Substitutions in a nanobody against a Methanothrix PIN domain protein

The target is a PIN domain-containing protein from an unclassified Methanothrix: MESEAVLAILKRCLSEWTLIGSEAIDYEISRIPDIERRCKAERIASISREKIIVDEPIVSRAREIEMHGLKPMDALHLACAERSADVMLTTDDEIVRAAMRMSADIKVRVMNPARWLLDVL

The starting nanobody, numbered sequentially along its chain like the target, is: EVQLAESGGGLVEPGGSLRLSCAASGRISSIIAMGWGRQAPGKQRELVATISSGGNTLYVDSVKGRFTISRDNAKNTVYLQMNSLKPEDTAVYYCNALIINPSDHPEFSWGQGTQVTVSS

The two are predicted to dock like this:
């Protein structure tokens, strides 16, 4: 179910939608120990047409987001998404729940990929 | 901690070229991205170019096509090749690194800077 939704979303990113990457995502991909998983992640990341440079305002914003209980790297990803994205998709339910608790303070939607695809189709 | 050592600055005529180097040492595994910023007299520091852990490069518009950032992983060194230099490129150039500090937070580490002067 979720893997099928992710594939459908990625197909749309070749034409209708824009996949946005970041220096933070590149770092996390580079640390994947399994070669096959890392290569797959790199191929998916190559679909992106924009990459976010992490600057001092993003780092400062990430620290604000952490105060709501997110781990530092998760907060950094969310701060990057706020800069340029309409939605951040994640299968990590803790991040989705945290974003729902902060909804007035967060400038980007955070959703599960399968739920989001159902909403927009 | 990450230490950054820049070199390669100098005085050059318009249209000339310079190559900046930045060697990183210390907690290399904590580096998310390395890059270059610059600060012209009376102006705020601006990012110029970055290279991520995966080797992806990004440039600000004013230097695209003229500047090239690259990395030698064996030496933990990042280079900025600056071609077709213009007087408006005159600035102190700073190497930077976005790192994960020991408290697991992202932060910037900056070098001491190297002067680039393009005089007409």
């Amino acid at each position: 179910m979720e893997s099928e939704a992710v594939l459908a979303i990625l197909k749309r990113c070749l034409s209708e939608w824009t996949l946005i990457g970041s220096e933070a995502i590149d770092y996390e991909i580079s640390r994947i120990p399994d070669i096959e998983r890392r290569c797959k992640a790199e191929r998916i990341a190559s679909i992106s047409r924009e990459k976010i440079i992490v600057d001092e305002p993003i780092v400062s914003r990430a620290r604000e987001i952490e105060m709501h209980g997110l781990k530092p790297m998760d907060a950094l990803h969310l701060a990057c998404a706020e800069r340029s994205a309409d939605v951040m998709l994640t299968t990590d339910d803790e991040i989705v729940r945290a974003a729902m608790r902060m909804s007035a303070d967060i400038k980007v939607r955070v959703m599960n990929p399968a739920r989001w695809l159902l909403d927009v189709l | 901690e990450v230490q950054l050592a820049e070199s390669g600055g100098g005085l050059v005529e318009p249209g000339g070229s310079l190559r900046l180097s930045c060697a990183a040492s210390g907690r290399i595994s904590s580096i998310i991205a390395m890059g270059w910023g610059r600060q012209a007299p009376g102006k705020q520091r601006e990012l110029v170019a970055t290279i991520s852990s995966g080797g992806n490069t990004l440039y600000v518009d004013s230097v695209k096509g003229r500047f090239t950032i690259s990395r030698d992983n064996a030496k933990n060194t990042v280079y900025l090749q600056m071609n077709s230099l213009k007087p408006e490129d005159t600035a102190v150039y700073y190497c930077n690194a976005l790192i994960i500090n020991p408290s697991d937070h992202p932060e910037f580490s900056w070098g001491q800077g190297t002067q680039v002067t393009v005089s007409s």

Nothing here has been tested at the bench: the structures and all effects on binding are computed predictions.

1. We begin with p.Ser53Pro + p.Asp104Ser. Ser53, in CDR2, grazes the target's Asp26, Tyr27 and Ser30, while Asp104, in CDR3, brushes its Pro72. The pair is predicted to be tolerated, with no real change in rank, and the starting design remains the parent sequence. Pro53 finds no lasting partner, and Ser104 stays peripheral. Binder Ser52 loses its hydrogen bond to target Asp26, and contact with target Glu23 shifts from CDR1 toward CDR2, so gains and losses may cancel.

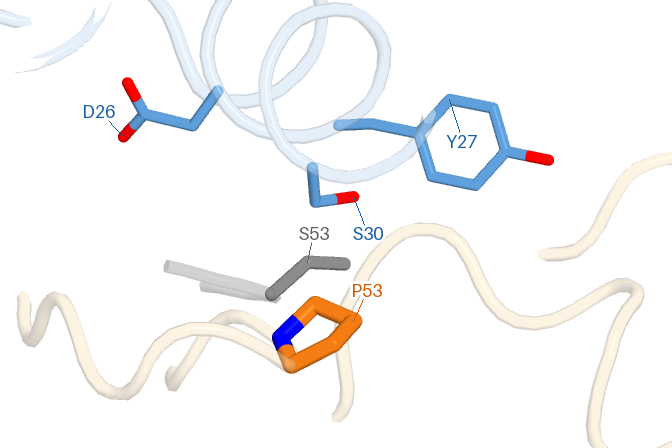
The p.Ser53Pro substitution beside target Asp26, Tyr27 and Ser30, with the old side chain gray, the new one orange and target residues blue. Here and below, any dashes link polar atoms that lie close in one sampled model; a bond that most other predictions lack is treated as absent in the text.

2. Next comes p.Ser30Ile + p.Ile31Leu + p.Ile32Tyr, all in CDR1. Ser30 and Ile31 only skim the target's Tyr27, whereas Ile32 rests against that ring and Glu23. This variant ranks far lower. The model cannot place it reliably, leaving no contacts to inspect. Tyrosine may be too bulky for position 32, though the other substitutions could also be responsible.

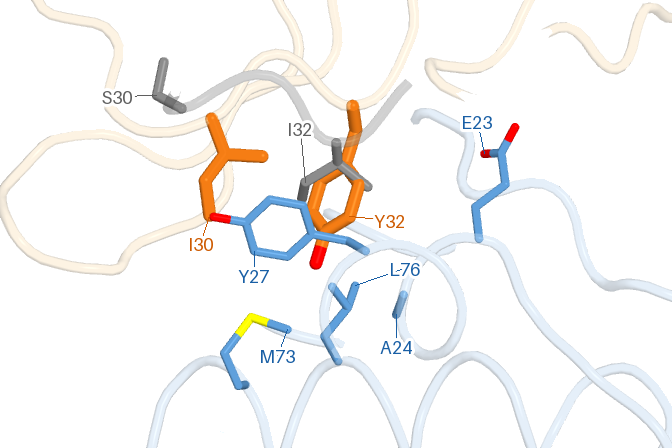
The p.Ile32Tyr and p.Ser30Ile substitutions, with target Glu23, Ala24, Tyr27, Met73 and Leu76.

3. Now take p.Ser30Asp + p.Ser53Ala + p.Leu58Gln. Both serines sit at the fringe near target Tyr27, and Leu58, in CDR2, lies against the target's Lys51 and Ile53. The variant is superior by the score and becomes the parent sequence. Ala53 settles onto Tyr27, while Gln58 keeps the Ile53 contact and hydrogen-bonds to the backbone of Lys51. Asp30 remains marginal. Elsewhere, binder Leu47 reaches target Ile53, while binder Ile100 and Pro106 lose target Met73 and Val59, respectively. A methyl against a ring and an amide against an exposed backbone are both plausible gains, but we cannot divide the credit.

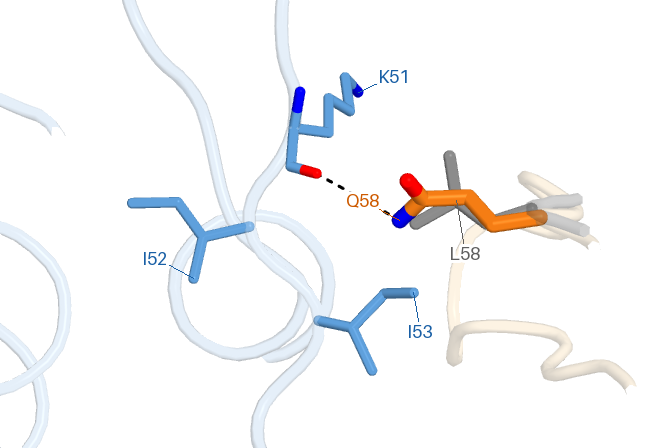
The p.Leu58Gln substitution beside target Lys51, Ile52 and Ile53.

4. In CDR3, consider p.Glu107Arg + p.Phe108Tyr. Glu107 has no regular partner, while Phe108 lies across the target's Asp55, Glu56 and Val59. The combination is predicted to be severely damaging, and no dependable complex emerges. The charge reversal or the added hydroxyl could be unwelcome, but there are no contacts to tell us which.

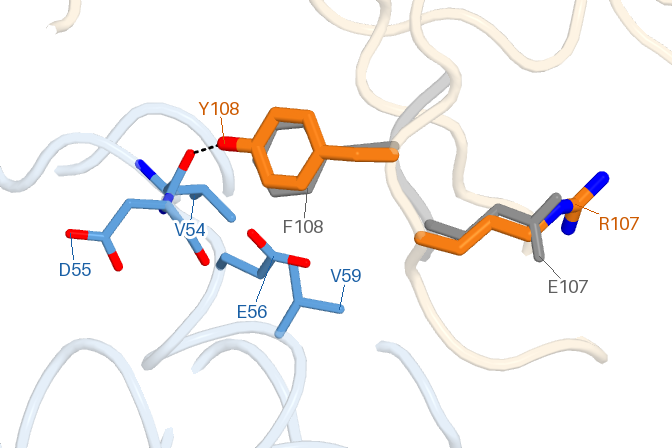
The p.Phe108Tyr and p.Glu107Arg substitutions, with target Val54, Asp55, Glu56 and Val59.

5. Two leucines enter with p.Ser29Leu + p.Asp104Leu. Ser29, in CDR1, makes a backbone hydrogen bond to the target's Arg31, and Asp104 just reaches its Pro72. This pair is predicted to be advantageous, so it is carried forward as the parent sequence. Neither leucine engages the target much. Instead, binder Asp30 now leans on Tyr27, hydrogen-bonds to it and forms a salt bridge with Arg31, although binder Asn56 leaves target Lys51. The benefit is probably indirect, perhaps through a repositioned CDR1.

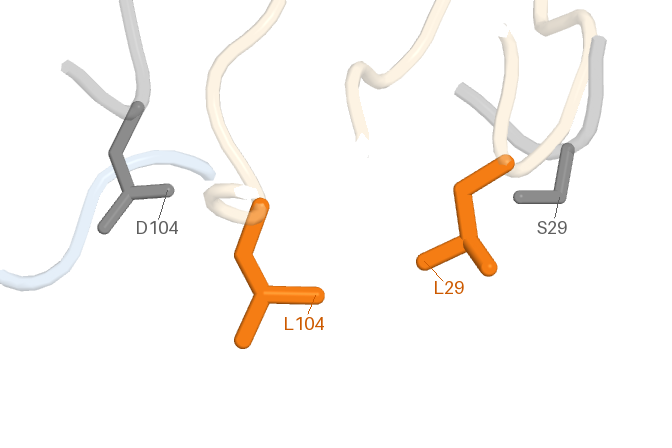
The p.Ser29Leu and p.Asp104Leu substitutions, with the old binder laid onto the new pose and no target residue near enough to draw.

6. With p.Asp30Val + p.Thr50Val, we change the partner of target Tyr27 and Arg31, along with a CDR2 threonine that hydrogen-bonds to target Glu23 and touches Ile53. The result is inferior by the score. The valines retain the packing against Tyr27 and Ile53, and binder Phe108 gains target Val54, but the hydrogen bonds and salt bridge at the substituted positions vanish. Valine is shaped like threonine but lacks its hydroxyl, so the lost polar contacts are the likely cost.

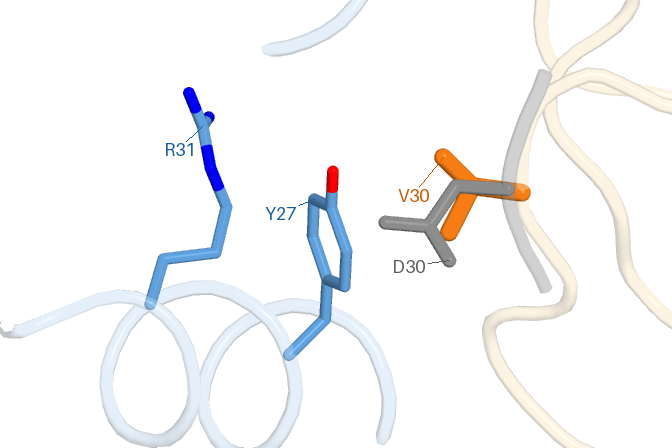
The p.Asp30Val substitution beside target Tyr27 and Arg31.

7. We turn to p.Ser52Asn + p.Pro106Ala + p.Glu107Gln. Ser52 sits against the target's Glu23 and Asp26, hydrogen-bonding to the latter. Pro106 contacts target Leu76 and bonds through its backbone to Arg63, while Glu107 grazes Val59 and Arg63. The rank falls far below that of the parent sequence. Asn52 preserves the serine's contacts and Ala106 still meets Leu76, but the Arg63 bond disappears and Gln107 has no steady partner. Binder Asn56 and Gln58 also lose packing against target Asp26 and Lys51, respectively. Proline restricts backbone motion, so removing it may loosen CDR3.

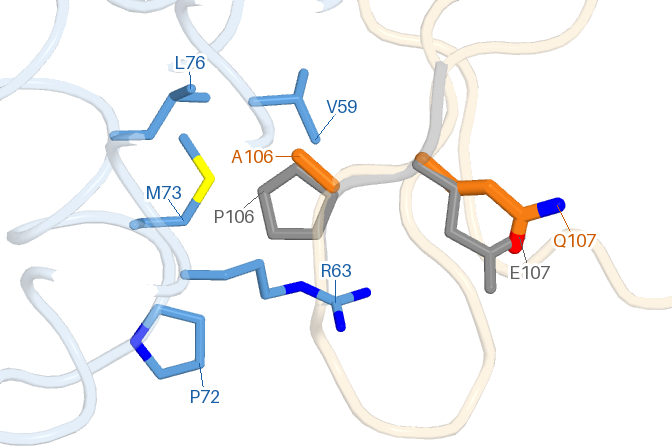
The p.Pro106Ala and p.Glu107Gln substitutions, with target Val59, Arg63, Pro72, Met73 and Leu76.

8. The substitutions p.Ile100Leu + p.Leu104Arg + p.Phe108Ile all fall in CDR3. On the target, Ile100 meets Tyr27, Leu104 skims Pro72, and Phe108 covers Asp55, Glu56 and Val59. The variant ranks lower. Every new side chain keeps its predecessor's partners, so the contacts do not explain the decline. A poorer fit of shapes is one possibility.

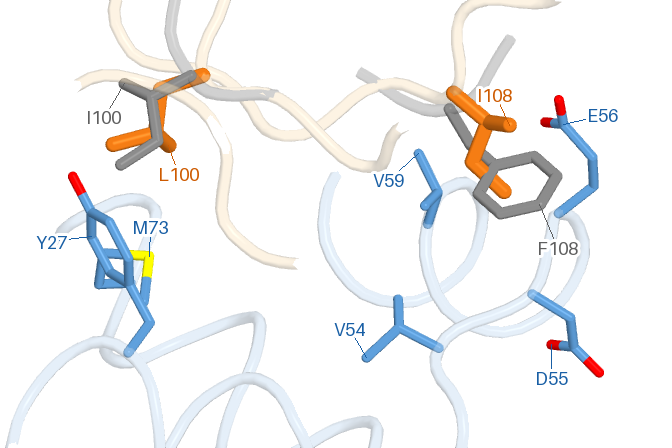
The p.Phe108Ile and p.Ile100Leu substitutions, with target Tyr27, Val54, Asp55, Glu56, Val59 and Met73.

9. What about p.Ile32Phe + p.His105Tyr? Ile32 nestles against the target's Tyr27 and Met73, while His105, in CDR3, hydrogen-bonds to its Glu66 and rests on Pro72. By the score this pair is greatly inferior, and its placement is uncertain. Both variants with an aromatic residue at 32 fare badly, which suggests limited room, though neither isolates that change. Tyrosine may also be too long to reproduce the histidine's bond.

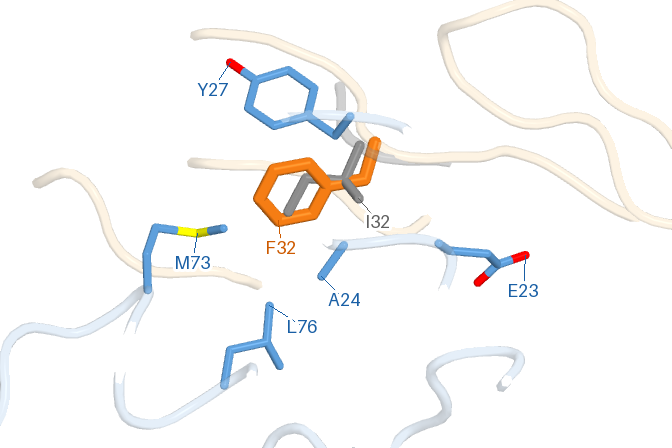
The p.Ile32Phe substitution, with target Glu23, Ala24, Tyr27, Met73 and Leu76.

10. In p.Asp30Leu + p.Gln58Asp, the outgoing aspartate holds target Tyr27 and Arg31, and the glutamine lies along target Lys51 and Ile53. The predicted effect is highly damaging, with no trustworthy binding geometry. Leucine cannot form a salt bridge, and aspartate may be too short and too charged to lie against Ile53 as glutamine and leucine do.

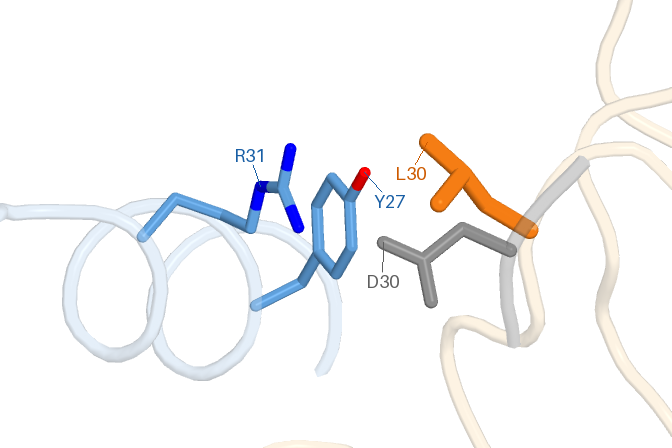
The p.Asp30Leu substitution beside target Tyr27 and Arg31.

11. Next is p.Ala53Ser + p.Asn56Ser + p.Pro106Ile. Ala53 touches the target's Tyr27, Asn56 in CDR2 hydrogen-bonds to its Asp26, and Pro106 engages Arg63 and Leu76. This one ranks much lower. The serines at 53 and 56 bond instead to target Ser30 and Lys51, respectively, and Ile106 spreads over Pro72, Met73 and Leu76 without the Arg63 bond. Meanwhile binder His105 loses both Glu66 and Pro72, and binder Ser52 loses Glu23. The new contacts seem to come at the expense of more useful ones.

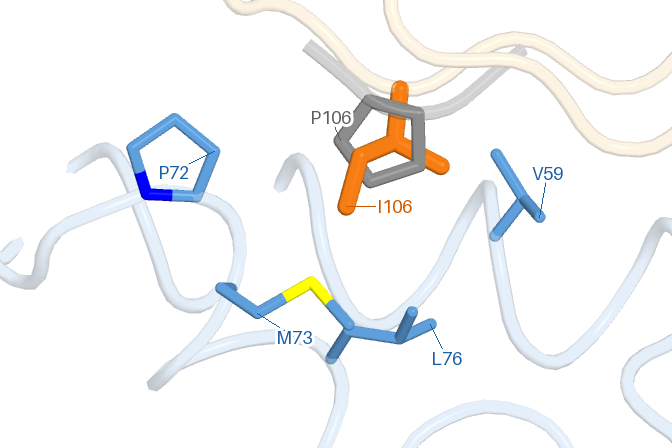
The p.Pro106Ile substitution, with target Val59, Pro72, Met73 and Leu76.

12. The variant p.Asp30Ser + p.Gln58Leu + p.Pro106Leu restores two starting residues and replaces the proline. The outgoing residues contact target Tyr27 and Arg31, Lys51 and Ile53, and Arg63 and Leu76, respectively. It scores as far inferior, and the model settles on no convincing arrangement. Ser30 and Leu58 are compatible with the starting complex, so suspicion falls on Leu106, although the reversions may add to the cost.

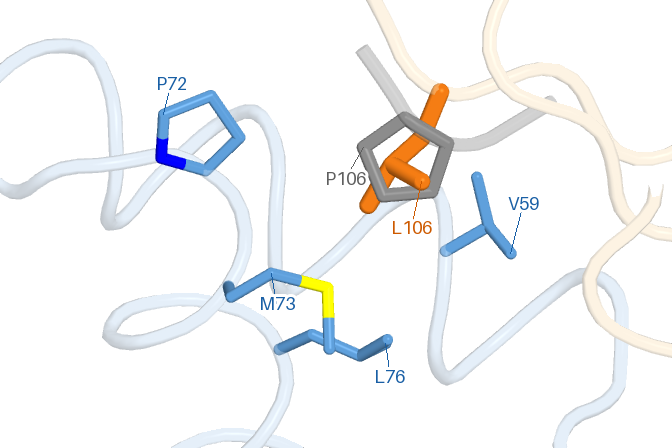
The p.Pro106Leu substitution, with target Val59, Pro72, Met73 and Leu76.

13. Larger side chains arrive with p.Asp30Trp + p.Ser52Arg + p.Pro106Gln. Asp30 pairs with target Arg31 and Tyr27, Ser52 fits against Glu23 and Asp26, and Pro106 meets Arg63 and Leu76. Together they are predicted to be very damaging, leaving the complex unresolved. Arginine complements the nearby acids in charge but may not fit a serine's space, and the variant also gives up both the aspartate and the proline.

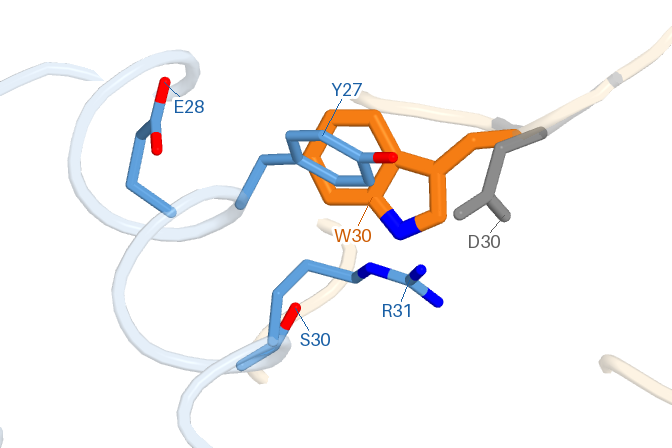
The p.Asp30Trp substitution, with the variant laid onto the earlier design's pose beside target Tyr27, Glu28, Ser30 and Arg31.

14. Now consider p.Leu29Ser + p.Ala53Ser + p.Pro106Val. Leu29 has no consistent target partner, Ala53 rests on target Tyr27, and Pro106 contacts Arg63 and Leu76. The ranking drops steeply, and no credible docking is found. Both serines occur in the starting design, which again points toward the proline, though its replacement is never tested alone.

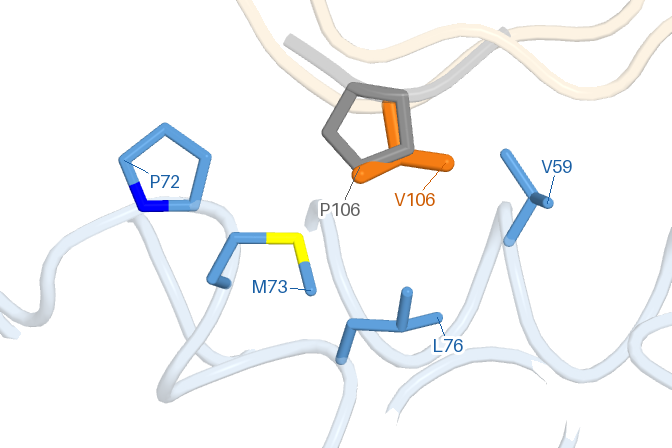
The p.Pro106Val substitution, with target Val59, Pro72, Met73 and Leu76.

15. Here we have p.Asp30Glu + p.Leu98Phe + p.Phe108Tyr. Asp30 engages target Tyr27 and Arg31, while in CDR3 Leu98 touches target Val54 and Phe108 spans Asp55, Glu56 and Val59. The variant is markedly inferior by the score. Glu30 keeps the salt bridge and ring contact but not the hydrogen bond to Tyr27. Phe98 additionally reaches Val59 and Leu76, and Tyr108 keeps the same partners. Binder Thr50 and Asn56 lose packing against target Ile53 and Asp26, respectively, so the added bulk may be displacing CDR2.

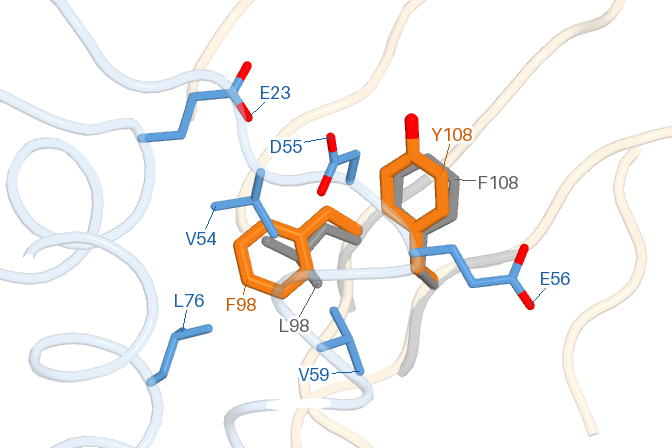
The p.Phe108Tyr and p.Leu98Phe substitutions, with target Glu23, Val54, Asp55, Glu56, Val59 and Leu76.

The best design overall is variant 5, which carries p.Ser29Leu + p.Ser30Asp + p.Ser53Ala + p.Leu58Gln + p.Asp104Leu. It ranks far higher than the start, and its interface is predicted with confidence: EVQLAESGGGLVEPGGSLRLSCAASGRILDIIAMGWGRQAPGKQRELVATISAGGNTQYVDSVKGRFTISRDNAKNTVYLQMNSLKPEDTAVYYCNALIINPSLHPEFSWGQGTQVTVSS

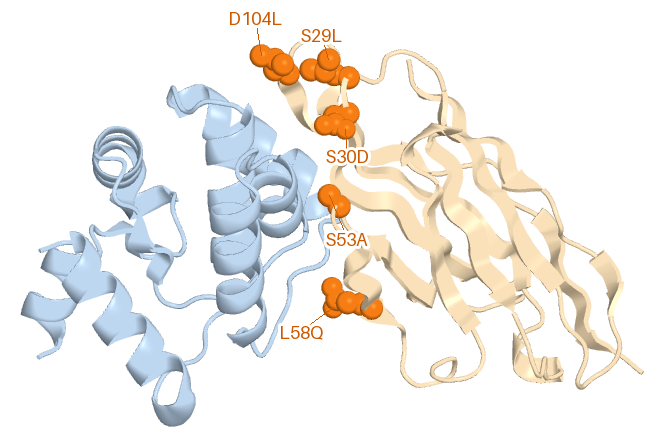
The whole final complex, with the target pale blue, the binder pale orange and side chains that differ from the start as orange spheres.

So what does this target want? Along the helix bearing Glu23, Asp26, Tyr27 and Arg31, the predictions favor compact polar partners: binder Asp30 for Tyr27 and Arg31, Thr50 for Glu23, and Ser52 and Asn56 for Asp26. Binder Ile32, Ala53 and Ile100 surround the Tyr27 ring with aliphatic side chains, and Gln58 lies along the target loop at Lys51 and Ile53.

In CDR3, they favor keeping Leu98 against target Val54, His105 against Glu66 and Pro72, Pro106 against Arg63 and Leu76, and Phe108 across Asp55, Glu56 and Val59. The leucines at binder positions 29 and 104 are favored as a pair, despite little direct contact.

The predictions argue against aromatics at binder position 32, replacing Asp30, Pro106 or Phe108, and trading polar contacts for hydrophobic bulk. Because every variant combines substitutions, each of these preferences remains an inference.